# Mutating a minibinder against heme oxygenase

The target was heme oxygenase from Planctomycetia.

Target sequence: MIMPRLKEATRPHHDAIETRIDVFRMGRTIEGYRRVLERFLGYYEPVEEAFGRTSGWEATGLDPDERRKAPLLKADLLALGLDNEAIAALPRCRDLPSLTGLAEAFGAMYVLEGATLGGQYIRKSVASEFGIGPDSGCAFFSSYGDRVGPMWKAFGAALTDYATTPEIEDAVIRSAIETFEAINGWFAADV

Starting binder sequence: MKEEYEIDPTEENFIDFFKLVSQYPDDDEVLEFLEFLATSDDKKDAEEINERFNELVEKKLKK

Modelled complex:
Amino acid sequence: MIMPRLKEATRPHHDAIETRIDVFRMGRTIEGYRRVLERFLGYYEPVEEAFGRTSGWEATGLDPDERRKAPLLKADLLALGLDNEAIAALPRCRDLPSLTGLAEAFGAMYVLEGATLGGQYIRKSVASEFGIGPDSGCAFFSSYGDRVGPMWKAFGAALTDYATTPEIEDAVIRSAIETFEAINGWFAADV
Amino acid sequence: MKEEYEIDPTEENFIDFFKLVSQYPDDDEVLEFLEFLATSDDKKDAEEINERFNELVEKKLKK
């Protein structure tokens, strides 16, 4: 079963607190929060573009466009005072995981979709500290709103139905680990 | 204020929250709490949020 294996294989990355603490601490000021969003855009946009180039999603029942968060990040940055030219000029991650097929895309998406659960704490924190809502700067961390649970379960079900061989499972797990490592490295490389 | 070098209680709560969702992403009680967070008022509901959060931490993480 792929979902329990993914959870166990990625447990060391979940237990490592350094990146999580840094992100939380940055979000204690509005300027730090904006930088967090800028870093996430630099990672999410190129990864999600790769999902769009990946064939095979139709048979899975998932729509990668429905799950895009780069547009939410851009809307948040606009609400926080950047214009489109500034957003386009922000750095993008070049050291992406290998996204060569559907199995690899699922592994990367596991990381991005799982983050929507943890993002709920950041959403409440910035709402409380800065008085911002989904329309005024925290659309990304709001994610699917009260549908975060159903969206996560639907993703898990689709991945479980897709990953029916050890070879596919191994590719999914490898990609998820690479994605955790790449995003952590991206946040550590302050620009 | 100077930068913190140790994990304070607010940061500890953030870490515990992240452990809950990463270790129990399909647990009905955890997902119901996430739905409550999404629909709650952080000032008006603060006491209930804290009570439910602490109960989950005790039940799931501190057995």

All structures and effects on binding described here were computed, and none was measured.

## Design 1

F14I+A38L was strongly disfavored by the calculation. In the parent, binder F14 lay against target R20, F24, Y121 and I122, and binder A38 against target G145 and D146. The mutant could not be placed reliably. Lost aromatic surface or crowding by leucine might have been responsible.

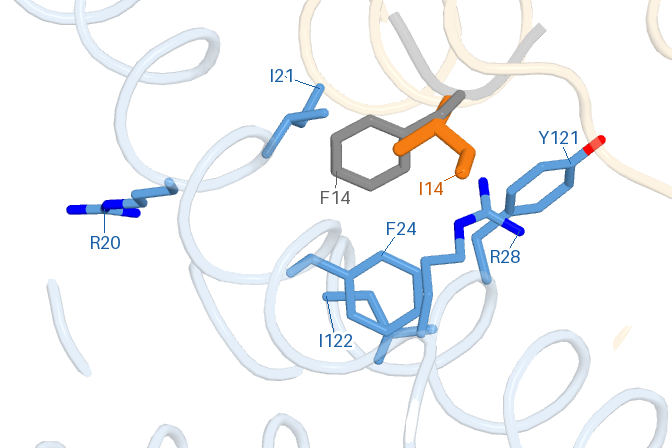
F14I, with the old side chain gray and the new one orange, near target R20, F24, Y121 and I122 in blue. The close-ups each come from a single predicted structure, whose polar contacts are dashed; only those that persist from model to model count as bonds in the text.

## Design 2

D28I greatly reduced predicted binding. The aspartate, in the binder's second helix, had formed a salt bridge with target K153. Isoleucine offered the lysine no charge, which may explain why no convincing complex emerged.

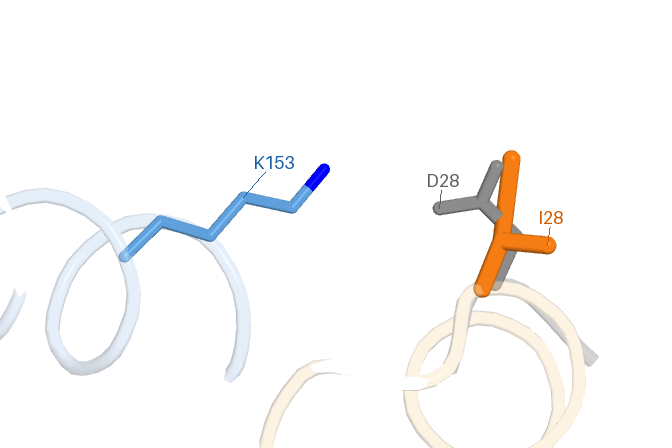
D28I beside target K153.

## Design 3

F17M+Q23G was predicted to be highly deleterious. Binder F17 had rested on target G118 and Y121, while binder Q23 made a backbone hydrogen bond to target K7. The binding mode became uncertain. Glycine may have loosened the first helix, although neither mutation was tested alone.

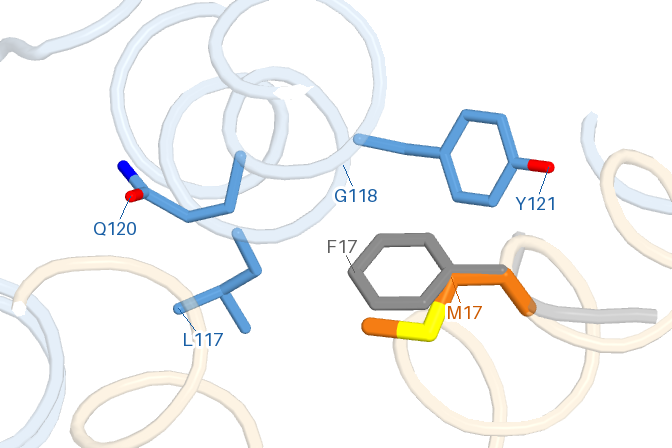
F17M overlaid on the parent's pose, near target G118 and Y121.

## Design 4

L31I left predicted binding essentially unchanged. The side chain exchanged contact with target K153 for target G149, apparently an even trade between similar hydrophobic residues. The parent was retained.

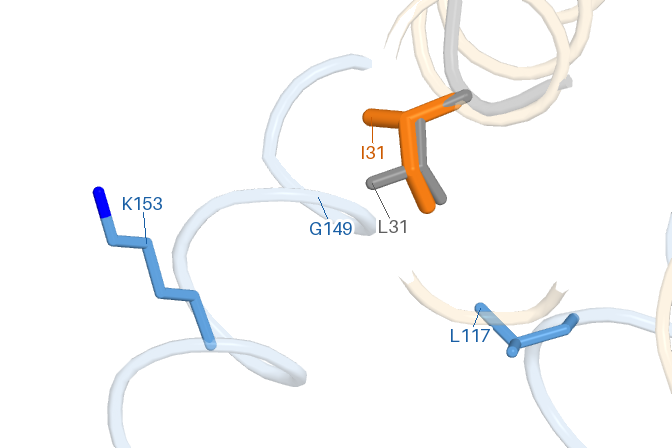
L31I with target L117, G149 and K153.

## Design 5

The calculation strongly disfavored E11A. The glutamate had lain along target I21 and F24 and formed salt bridges with target R25 and R28. Alanine had neither its reach nor its charge, plausibly why the mutant found no dependable placement.

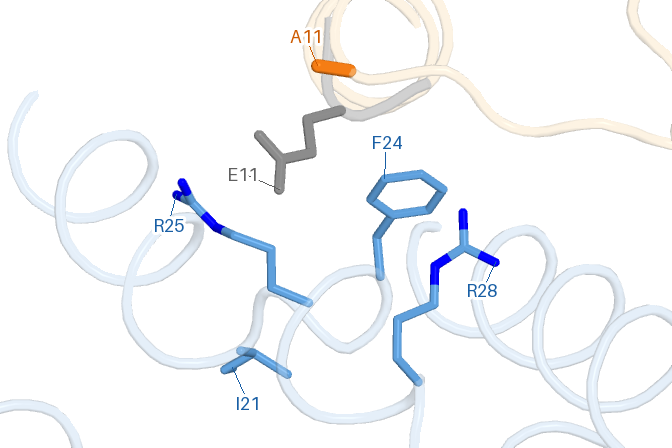
E11A facing target I21, F24, R25 and R28.

## Design 6

With E6P+E11M, predicted binding fell sharply. The parent's backbone hydrogen bond from binder E6 to target R25 and its E11 salt bridges gave way to an ill-defined complex. Methionine preserved length without charge, so both E11 substitutions suggested a need for the carboxylate, though proline could also have contributed.

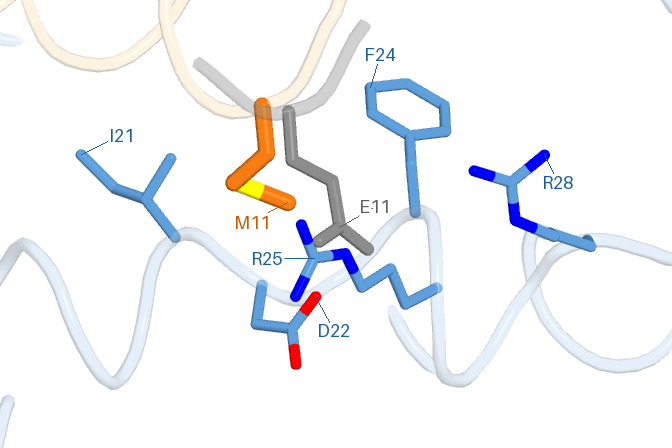
E11M near target I21, F24, R25 and R28.

## Design 7

F18M improved predicted binding and was carried forward. Phenylalanine had touched target R20; methionine kept that contact and also reached target G118. A flexible, unbranched chain probably followed this surface better than a rigid ring.

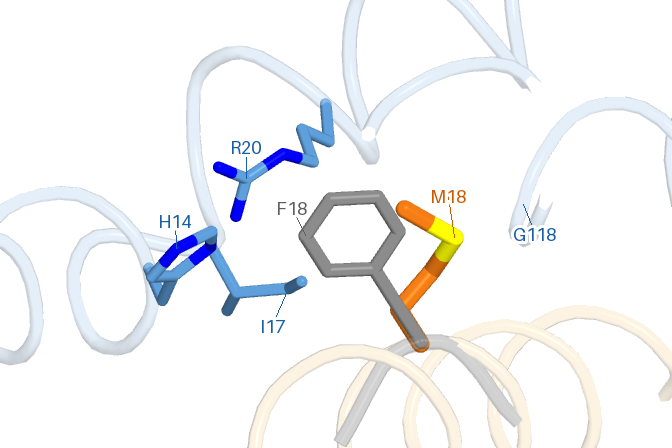
F18M among target H14, I17, R20 and G118.

## Design 8

I15Y+E35R was predicted to be neutral and was not kept. Tyrosine met target I17 and I21, as isoleucine had. Replacing binder E35 removed a like charge near target D146, but arginine only grazed that aspartate, perhaps too lightly to benefit.

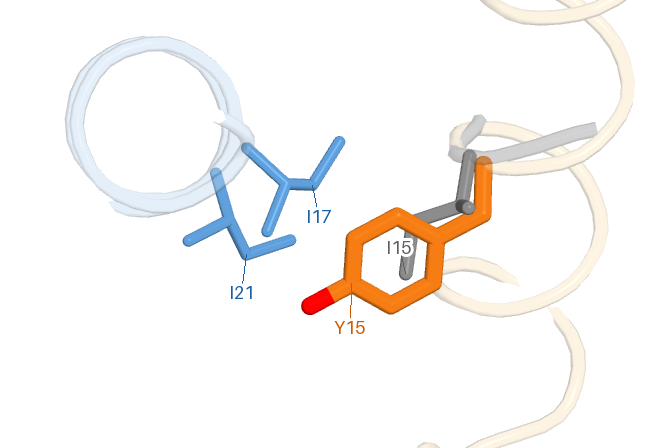
I15Y beside target I17 and I21.

## Design 9

M1Y+N13F was disfavored by the calculation. Binder position 1 had no persistent contact before or after, and position 13 lay against target Y121 in both forms. The contacts did not explain the decline.

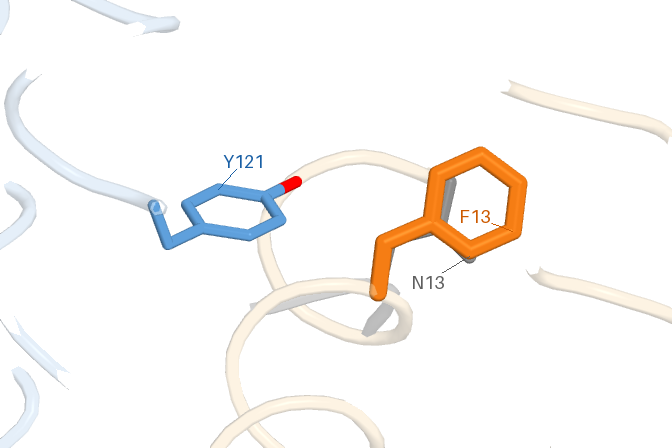
N13F next to target Y121.

## Design 10

Predicted binding was reduced by F17W+D28V. Tryptophan retained the contacts with target G118 and Y121 and added a hydrogen bond to the target L117 backbone. Valine lost the salt bridge to target K153 and found no other partner. Given D28I, the missing charge was the likelier cause.

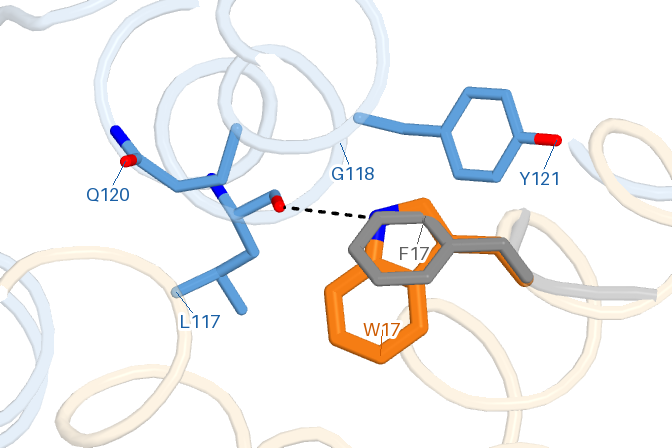
F17W with target L117, G118 and Y121.

## Design 11

P25M+D42N was predicted to be severely deleterious. Binder P25 had nestled against target K7 and W152, with a backbone hydrogen bond to the latter, and binder D42 had paired with target K124. No reliable complex remained, possibly through lost loop rigidity, the lost salt bridge, or both.

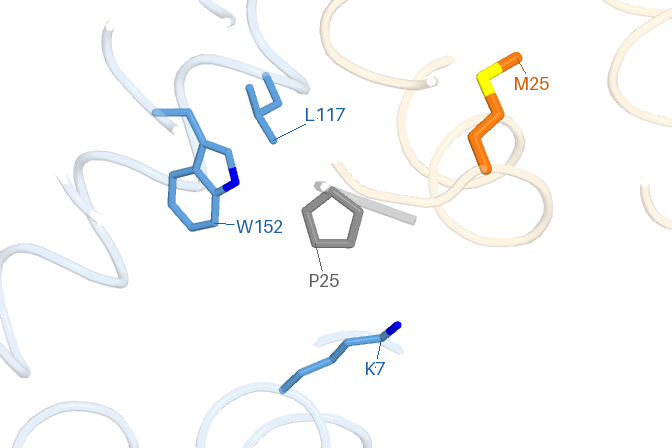
P25M overlaid on the parent's pose, near target K7, L117 and W152.

## Design 12

P9F+Q23E was favored by the calculation and became the parent. Where proline had made no lasting contact, phenylalanine lay against target Y121, K124, S125 and S128, with a backbone hydrogen bond to target R28. Binder E23 kept the backbone bond to target K7 and gained a salt bridge with target R11, despite the nearby negative charge of target D15. Either added burial or charge pairing could have helped.

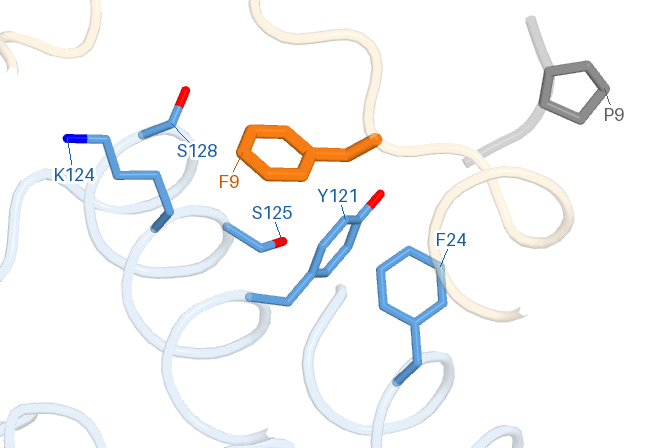
P9F, with the old binder overlaid on the new pose, near target Y121, K124, S125 and S128.

## Design 13

F9L made no appreciable difference to predicted binding, so F9 stayed. Leucine kept the backbone bond to target R28 and contact with target Y121 and K124, but missed S125 and S128. Binder E11 also lost its packing against target R25. The serine contacts seemed dispensable.

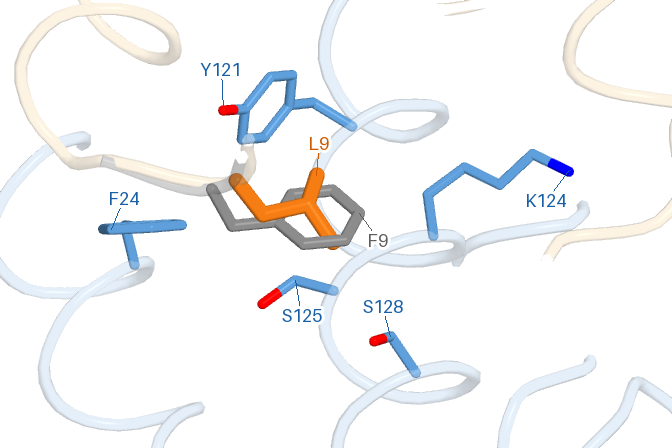
F9L with target Y121, K124, S125 and S128.

## Design 14

I15K+F17M was predicted to be beneficial, and both mutations were kept. Lysine gave up contact with target I17 and I21, while methionine retained target Y121 but left G118. Elsewhere, binder F14 exchanged target R20 for S125, and binder M18 gained target E18. Binder F9 lost its backbone bond to target R28, and binder E11 stopped packing against target R25 and approached the like-charged D22.

The binder apparently settled differently, but these contacts did not clearly explain the gain. The tolerance of F17M here cast suspicion on Q23G in design 3, although the backgrounds differed.

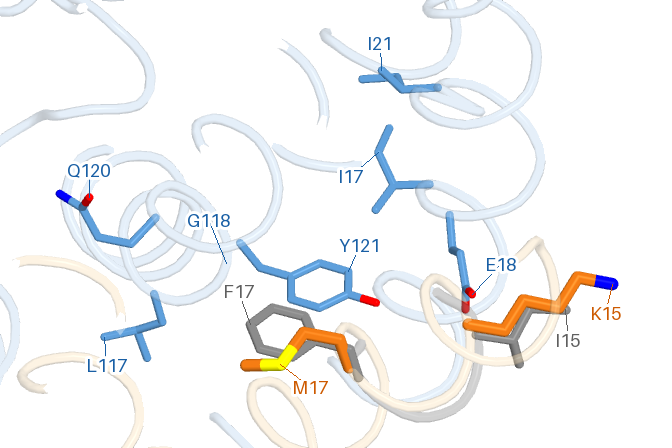
I15K+F17M near target I17, I21, G118 and Y121.

## Design 15

N13I+D26Y drastically reduced predicted binding. Binder position 13 still only brushed target Y121. At position 26, tyrosine replaced the hydrogen bond to target W152 with one to the target M3 backbone and leaned on both residues. Among other shifts, binder F14 traded target S125 for V23, binder M18 left target I122, and binder K19 lost its salt bridge with target D15. The bulky ring may have displaced the first helix, though N13I could not be excluded.

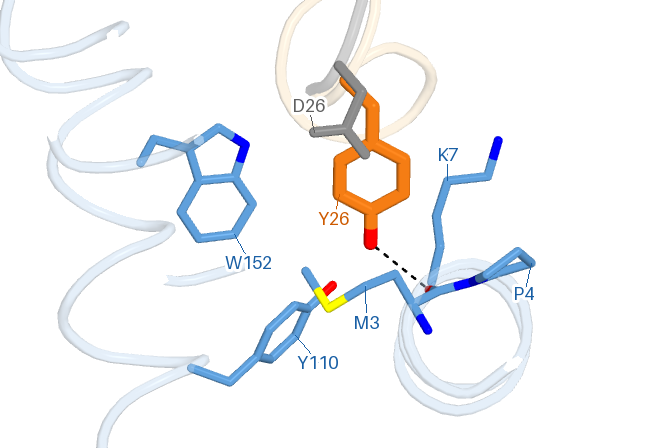
D26Y among target M3, K7 and W152.

## Design 16

The calculation was indifferent to D26A+L34F, and the parent stood. Alanine lost the hydrogen bond to target W152, while phenylalanine kept target L117 but lost V148. Gains elsewhere, including binder M17 against target G118, may have offset losses such as binder M18 against target I122. The D26 hydrogen bond appeared nonessential.

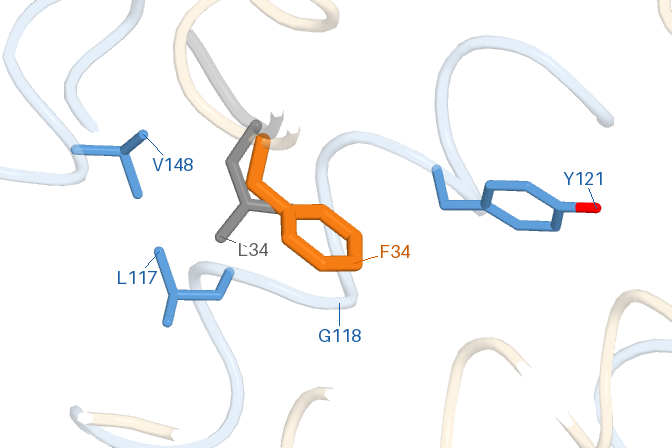
L34F with target L117, G118, Y121 and V148.

## Design 17

I7V+L34Q was predicted to be neutral and was not adopted. Valine lost isoleucine's contact with target K124. Glutamine left target V148 but stayed against L117 and hydrogen-bonded to the target G118 backbone, perhaps compensating for its polarity. Other changes, including a new backbone bond from binder D26 to target K153 and loss of the binder K19 salt bridge, apparently balanced out.

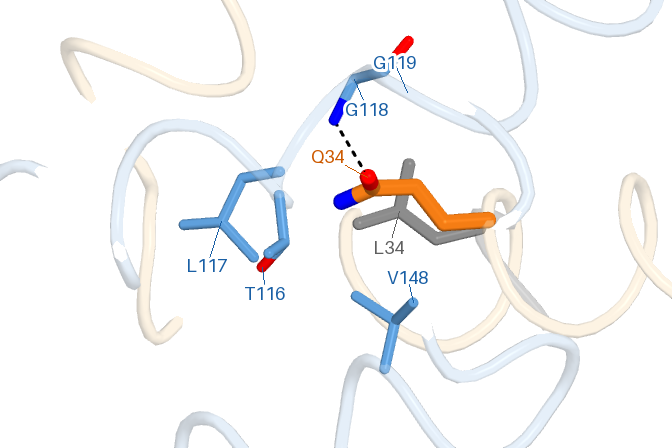
L34Q near target L117, G118 and V148.

## The resulting binder

Design 14 was the best overall, with predicted binding greatly improved over the start. It carried P9F+I15K+F17M+F18M+Q23E.

Final sequence: MKEEYEIDFTEENFKDMMKLVSEYPDDDEVLEFLEFLATSDDKKDAEEINERFNELVEKKLKK

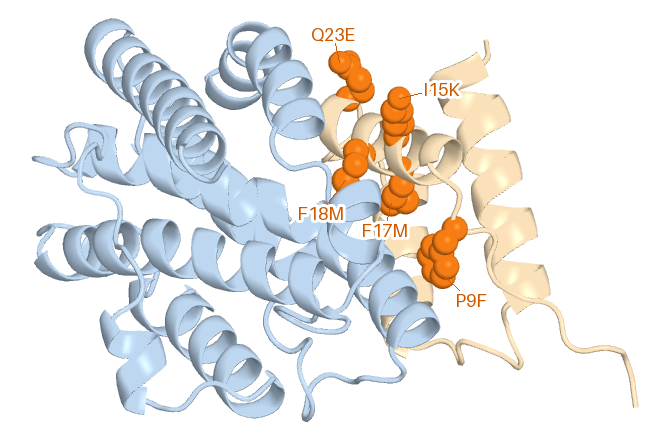
The final complex, with the target pale blue, the binder pale orange and the mutated side chains as orange spheres.

The predictions favored hydrophobic coverage around target Y121: phenylalanine or leucine at binder position 9, the retained F14, and methionine at 17, introduced together with lysine at 15. Flexible methionine at binder position 18, finally against target E18 and I122, was the only gain isolated to one mutation. Binder positions 31 and 34 were more permissive, the former accepting isoleucine and the latter, in paired mutations, aromatic or polar residues that still reached target L117.

Around this center, the calculation favored acidic binder residues opposite target bases: E23 at R11, D28 at K153 and D42 at K124, with the clearest evidence for D28. It also favored keeping binder P25 against target W152, and binder E11, although that residue's original salt bridges were absent from the final model. The changes most clearly to avoid were uncharged replacements for binder E11 or D28. On the weaker evidence of paired mutations, the predictions also argued against shrinking binder F14, enlarging A38, replacing P25, or introducing a hydrophobic residue at 13, glycine at 23 or a bulky ring at 26.